Mutating a nanobody against TreQ

The target was TreQ: MIMYEKFISTKEMLHRLIDDTDKEIIRYYTGKKVQISSELLEELELESEDDIVWTIYAVTVFDDCLFFDVEHGDDDLQDLEIDDLIFL

The starting nanobody was: QVQLVESGGGLVQAGGSLRLSCAASGFTGYIRMVWWYRQAPGKEREWVAAIYVRSGKTWYADSVKGRFTISRDNAKNTVYLQMNSLKPEDTAVYYCNVRVNRKSGGSEAYWGQGTQVTVSA

Co-folded model of the target and the binder:
């Protein structure tokens, strides 16, 4: 008598792996200390703030892209790309 | 002062099309993302689509992939949601949400008032 294991569909398994990976990415970056790139500081007219250390407080994972929300004191910047950040 | 004006909603038969607009004016910062959400009566608001302004990259909820297309017209400072092959379950108030990083620092989120889309069988 042959016993068959119940198989989870390939699509369902991939969704579970993606969700777990997203959680690990979010955990890895949240709380990291960063500075803002000179290019973004110039766009935002924040050049005098080039030595401020920001803390990542949220990460959004969209497929193959990451967006970061950062804070310093009562100030924040949202939806930054990884290239906008200088990790410390 | 930032103002968001949504338009293009209405009544349409199933299988039909509509194009929603979200026109932004008065912003003094840098818009990073534009989001479309929808809310049907008695249900929680759900995300529909997003566009990242710098790259033009787009994302869609599974329920609308292949039917809806988000796009931007840089000259008009307007984001569009083209909705094709509409179904009765697409009936909702559609909202745009804009997130802005202000010059001199800080961030803000703006919501439009919403535009009603009704899809009849």
């Amino acid at each position: 008598m042959i016993m068959y294991e119940k198989f989870i569909s390939t699509k369902e398994m991939l969704h579970r792996l993606i969700d777990d990976t997203d959680k690990e990415i979010i955990r890895y970056y949240t709380g990291k200390k960063v500075q803002i790139s000179s290019e973004l500081l110039e766009e935002l007219e924040l050049e005098s703030e080039d030595d401020i250390v920001w803390t990542i407080y949220a990460v959004t994972v969209f497929d193959d892209c990451l967006f970061f929300d950062v804070e310093h004191g009562d100030d924040d910047l949202q939806d930054l790309e990884i290239d906008d950040l200088i990790f410390l | 002062q930032v103002q968001l004006v949504e338009s293009g909603g209405g009544l349409v038969q199933a299988g039909g099309s509509l194009r929603l607009s979200c026109a932004a004016s008065g912003f003094t910062g840098y818009i990073r993302m534009v989001w479309w959400y929808r809310q049907a009566p008695g249900k929680e608001r759900e995300w529909v689509a997003a566009i990242y302004v710098r790259s033009g990259k787009t994302w869609y909820a599974d329920s609308v992939k292949g039917r809806f297309t988000i796009s931007r017209d840089n000259a008009k400072n307007t984001v569009y949601l083209q909705m094709n092959s509409l179904k009765p379950e697409d009936t909702a108030v559609y909202y745009c949400n804009v997130r802005v990083n202000r010059k001199s620092g800080g961030s803000e989120a703006y919501w439009g008032q919403g535009t009603q889309v009704t899809v009849s069988a």

All structures and effects described here are a model's predictions, plausible but never verified by measurement.

Round 1 tried R99L in CDR3, and predicted binding was weaker than for the starting design, which remained the reference, the best design so far. The arginine had formed salt bridges with target D69 and D79 and a hydrogen bond with Q78. Leucine can make none of these, and the variant could not be placed reliably, suggesting that this polar patch disfavors a hydrophobic side chain.

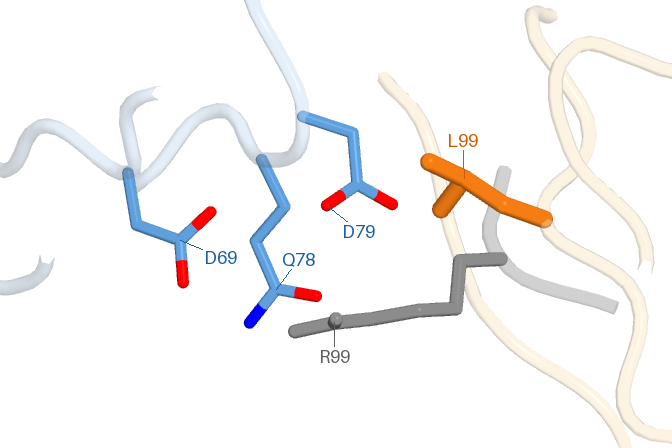
R99L laid onto the earlier pose, with the old side chain gray, the new one orange, and target D69, Q78 and D79 blue. These views use one predicted model apiece and draw its polar contacts as dashes; the description keeps to bonds found in a majority of the models.

Round 2, K57R in CDR2, left predicted binding about the same and was not kept. Like lysine, arginine paired with target D64 and rested against C65. Binder S107 gained hydrogen bonds to the backbone of target D76 and Q78, without evident benefit.

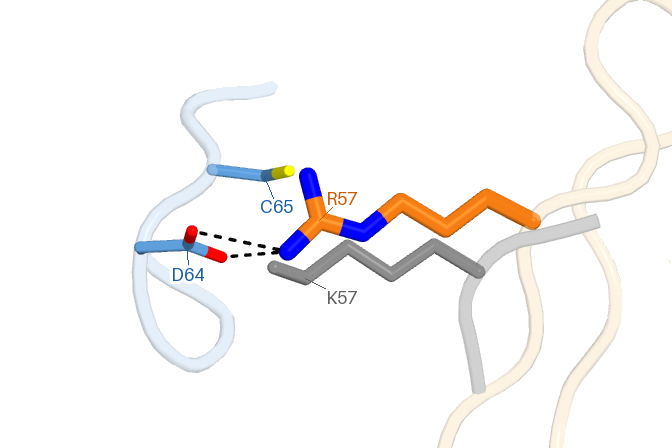
K57R beside target D64 and C65.

In round 3, the CDR3 mutation S107D gave a poorer predicted binder. Serine had hydrogen-bonded to target D76 through both backbone and side chain while lying against Q78. The variant had no dependable pose, but repulsion between the new aspartate and target D76 is a plausible cause.

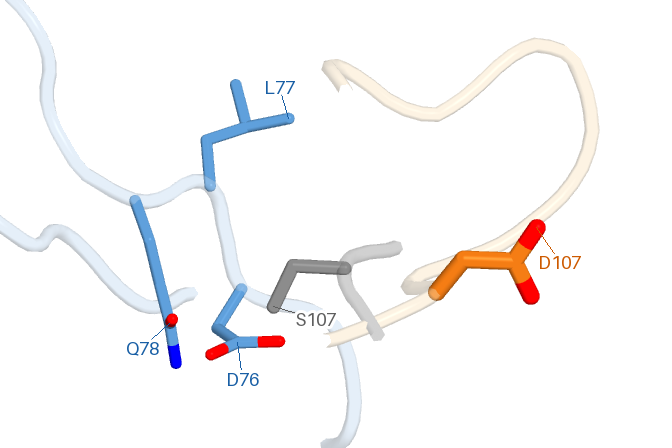
S107D with target D76, L77 and Q78.

Round 4 introduced S104G in CDR3, and the modelled interaction got stronger, making this the new reference. The hydrogen bond between this residue's backbone and that of target L44 survived, while binder W59 lost its contact with target D63. These contacts do not explain the gain, though glycine may let the loop turn more comfortably.

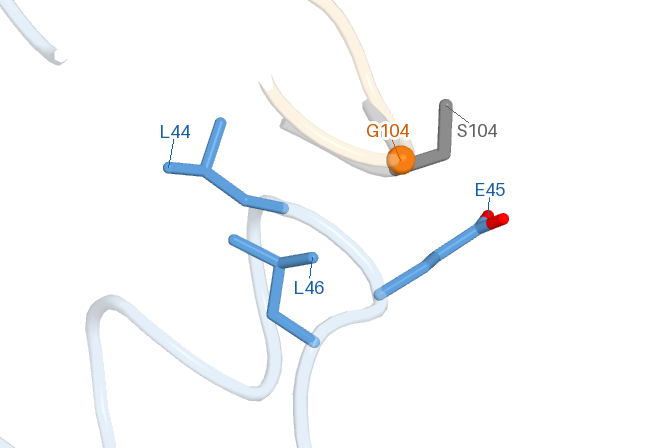
S104G next to target L44, E45 and L46.

With N101D in round 5, the nanobody was far less likely to bind, by the model. This CDR3 asparagine had touched target L44 and L77 and hydrogen-bonded to the backbone of Q78. No reliable pose emerged. Aspartate lacks the amide's hydrogen bond donor, and its charge probably sits badly among leucines on an acidic target.

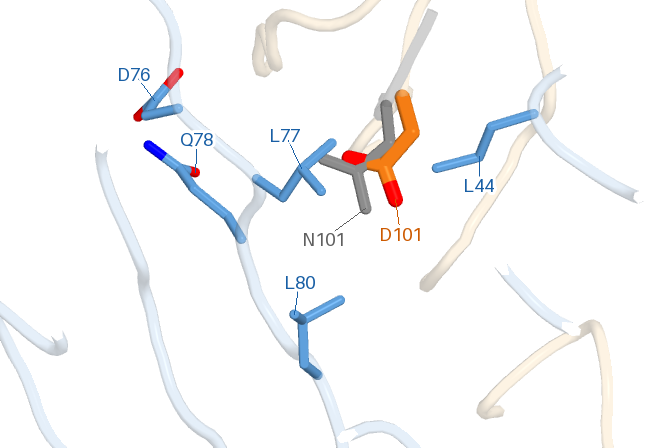
N101D among target L44, D76, L77, Q78 and L80.

Round 6 tested R54H in CDR2, with an essentially neutral predicted effect, so the reference stood. The salt bridge to target E81 disappeared, and histidine found no lasting partner. Elsewhere, binder W35 gained a hydrogen bond to target D79, and binder K57 lost contact with target C65. The bridge was either dispensable here or compensated for.

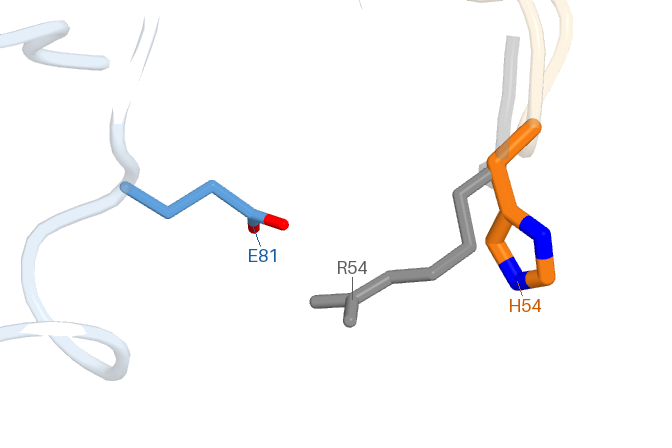
R54H near target E81.

G105R, in round 7, weakened predicted binding. This CDR3 glycine had only grazed target L46, and the variant could not be positioned with confidence, so contacts reveal little. The loop may need glycine's flexibility or lack room for a long side chain.

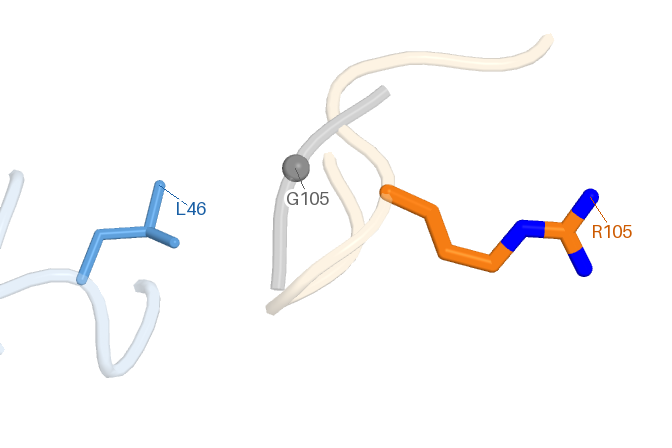
G105R beside target L46.

Round 8 returned to K57R, now alongside G104, and the modelled interaction was about as strong as before. The salt bridge with target D64 persisted, although the contact with C65 did not. Either positive residue seemed acceptable, and the reference kept lysine.

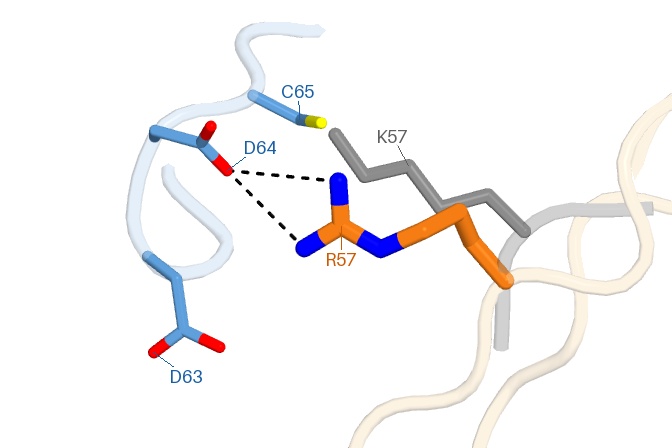
K57R with target D63, D64 and C65.

Round 9 brought S107Y, whose predicted effect was negative. Serine had nestled against target D76 and Q78, hydrogen-bonding to the former. The model found no trustworthy arrangement for the variant, perhaps because an aromatic ring is too bulky for so close an approach.

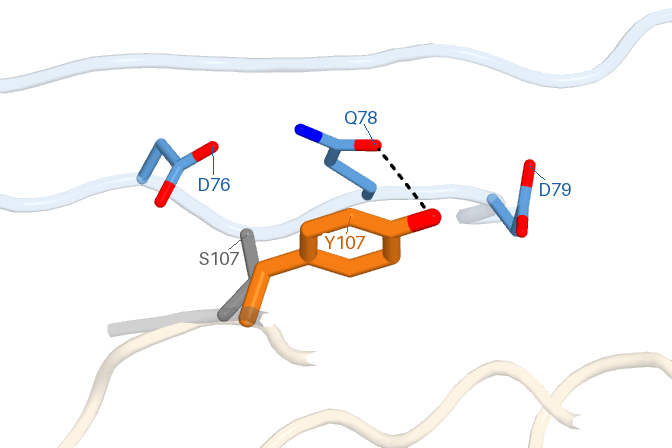
S107Y near target D76, Q78 and D79.

In round 10, G105D made a much poorer predicted binder. There had been only a glancing contact with target L46 to lose, and the new pose was uncertain. Since both charges had now fared badly here, glycine itself probably mattered, with the acidic target perhaps adding a penalty for aspartate.

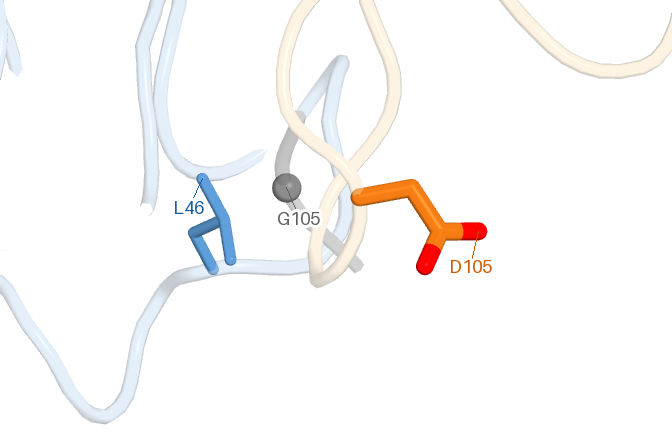
G105D laid onto the earlier pose, beside target L46.

Round 11 tried K103Y in CDR3, and the modelled interaction got weaker. Tyrosine still lay against target L44 and E45 but could not reproduce lysine's salt bridge with E45. With the packing preserved, the missing positive charge was the likely cause.

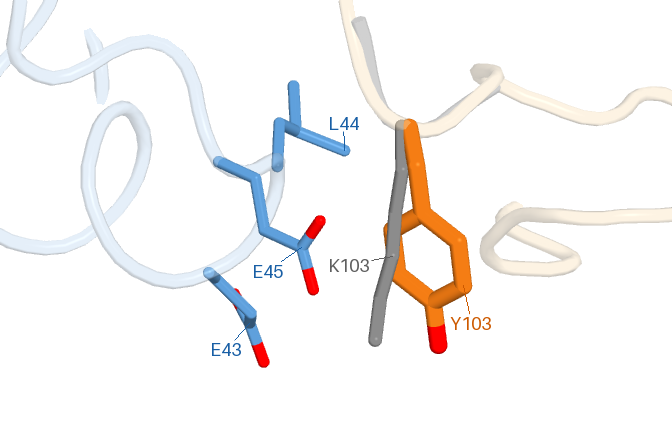
K103Y with target E43, L44 and E45.

The neighboring mutation R102I, in round 12, left the design less likely to bind, by the model. Arginine had merely brushed target L44, and isoleucine made no consistent contact. Binder Y52 gained packing and a hydrogen bond at target D79, while a hydrogen bond from binder S107 moved from the side chain of target D76 to its backbone. These shifts offer no clear explanation, but losing a positive charge may have reduced longer-range attraction.

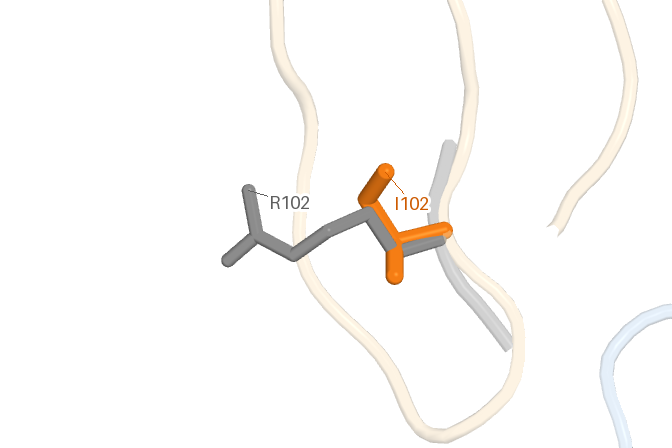
R102I, with no target residue close enough to draw.

Round 13 made M33F in CDR1, and predicted binding was stronger, so the mutation joined the reference. Phenylalanine touched the same target residues as methionine, F62, F67 and D79, and binder Y52 gained a hydrogen bond to the backbone of target D79. A rigid ring probably fitted this aromatic patch better than a flexible chain.

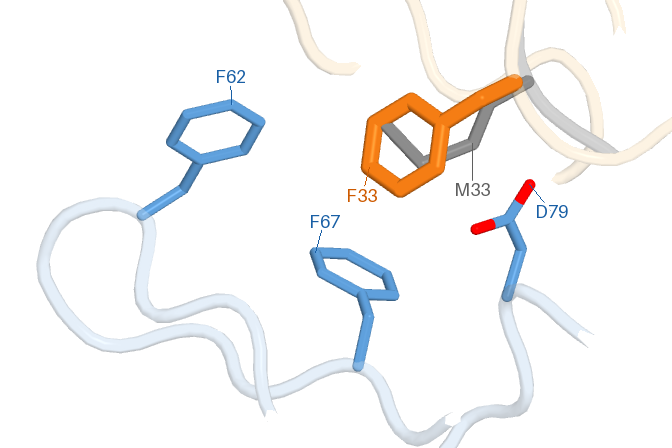
M33F against target F62, F67 and D79.

For Y30F in round 14, also in CDR1, the predicted effect was positive, and it too was carried forward. Tyrosine had leaned on target E43 and hydrogen-bonded to it. Phenylalanine gave up that bond but contacted target L40 and L44 as well as E43, and binder W59 gained a hydrogen bond to target D63. Removing the hydroxyl apparently let the ring settle against the helix's leucines.

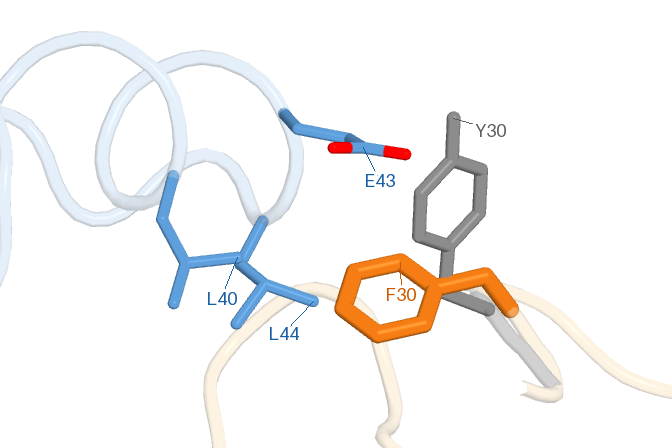
Y30F against target L40, E43 and L44.

Round 15 tested R99N, which made little difference to predicted binding and was not adopted. Asparagine lost the salt bridges to target D69 and D79 but kept the hydrogen bond and packing with Q78. Set beside R99L, albeit on a different reference, this suggested that a polar partner for target Q78 mattered more than charge.

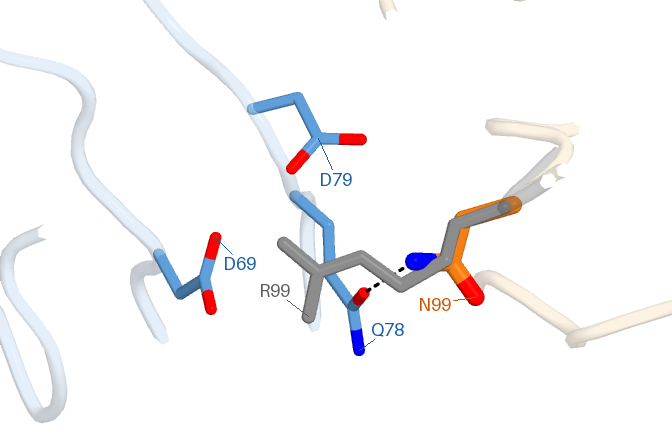
R99N with target D69, Q78 and D79.

Round 16 repeated N101D on the updated reference, and predicted binding was far weaker. Aspartate touched target L44 instead of L77 and Q78, and the hydrogen bond to the Q78 backbone was gone. Despite some new contacts elsewhere, binder F30, W59 and R99 lost their respective interactions with target L40, D63 and D69. The asparagine appeared to steady the wider interface.

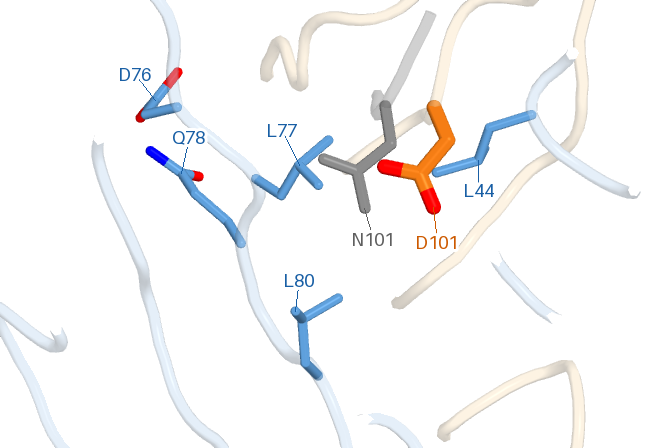
N101D surrounded by target L44, D76, L77, Q78 and L80.

S107Y was retried in round 17, with a strongly negative predicted effect. In the reference, serine still hydrogen-bonded to target D76 and touched Q78, whereas the variant again had no convincing placement. Tyrosine also carries a hydroxyl, but presumably holds it too far out to substitute.

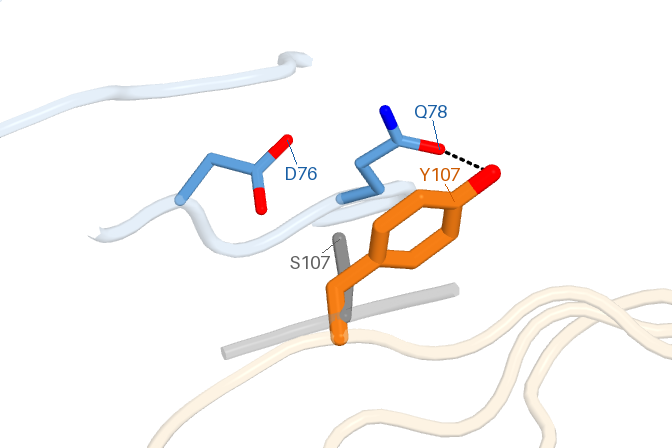
S107Y beside target D76 and Q78.

In round 18, R54Y made the modelled interaction much weaker. Arginine had been forming salt bridges with target E81 and D84, whereas tyrosine only skimmed E43. Binder Y52 gained a hydrogen bond to target E81, and binder K103 lost contact with target L44. Because histidine had been tolerated, lost charge alone is an incomplete explanation. The larger ring may have fitted poorly, or arginine may have mattered more in a reference where it also reached target D84.

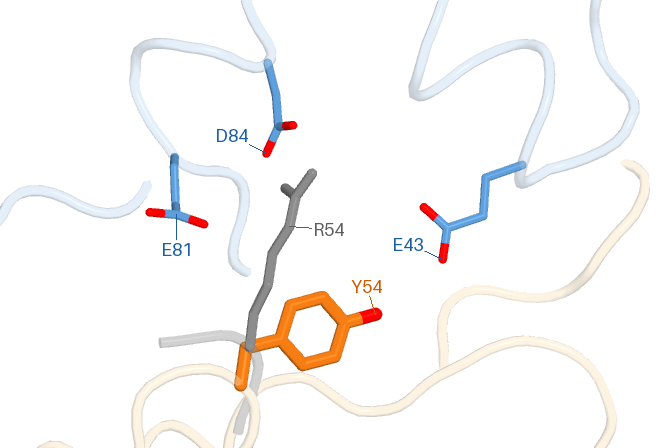
R54Y near target E43, E81 and D84.

Round 19 introduced Y52F in CDR2, giving a far poorer predicted binder. The ring stayed against target F67 and E81, but the hydrogen bond to the D79 backbone vanished. CDR3 contacts also shifted: among other changes, binder R99 and N101 stopped packing against target Q78, and binder S107 traded a hydrogen bond with target D76 for one with the Q78 backbone. Unlike the hydroxyl at binder position 30, this one seemed to be an anchor.

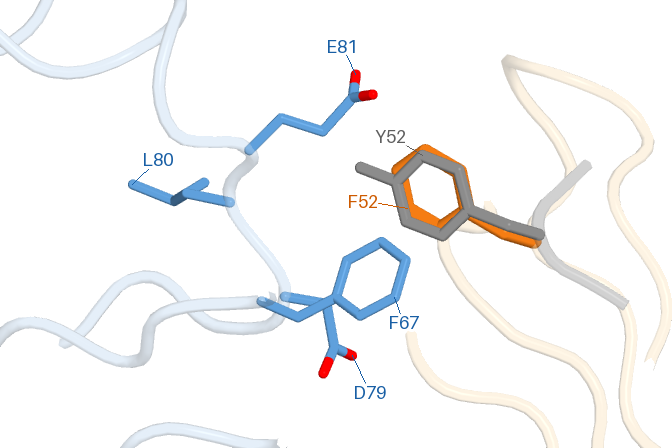
Y52F with target F67, D79, L80 and E81.

The best design overall was Y30F+M33F+S104G, a far better predicted binder than the start, although confidence in its modelled interface was only moderate. Its sequence was: QVQLVESGGGLVQAGGSLRLSCAASGFTGFIRFVWWYRQAPGKEREWVAAIYVRSGKTWYADSVKGRFTISRDNAKNTVYLQMNSLKPEDTAVYYCNVRVNRKGGGSEAYWGQGTQVTVSA

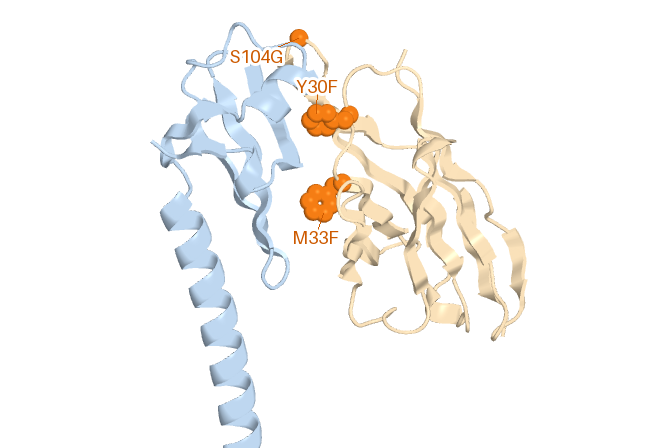
The whole final complex, with the target pale blue, the binder pale orange, and side chains that differ from the start as orange spheres.

Against TreQ, the predictions favor aromatic contacts on the hydrophobic patches, supported by well-placed hydrogen bonds. Phenylalanine suits binder position 30, against target L40 and L44, and position 33, against target F62 and F67. Binder W35, W47 and W59 also gather around target F62, though none was mutated. The favored polar residues are the binder's Y52 and N101, which bond to the target backbone at D79 and Q78 respectively, and its small S107, facing target D76. Glycine is preferred at binder positions 104 and 105.

The predictions favor positive charge selectively. It is worth keeping at binder R102 and K103, and either lysine or arginine serves at 57, while 99 tolerates asparagine and 54 tolerated histidine on an earlier reference. They argue against aspartate at binder positions 101, 105 and 107, bulky residues at 105 and 107, leucine at 99, tyrosine at 54, and removal of the hydroxyl at 52.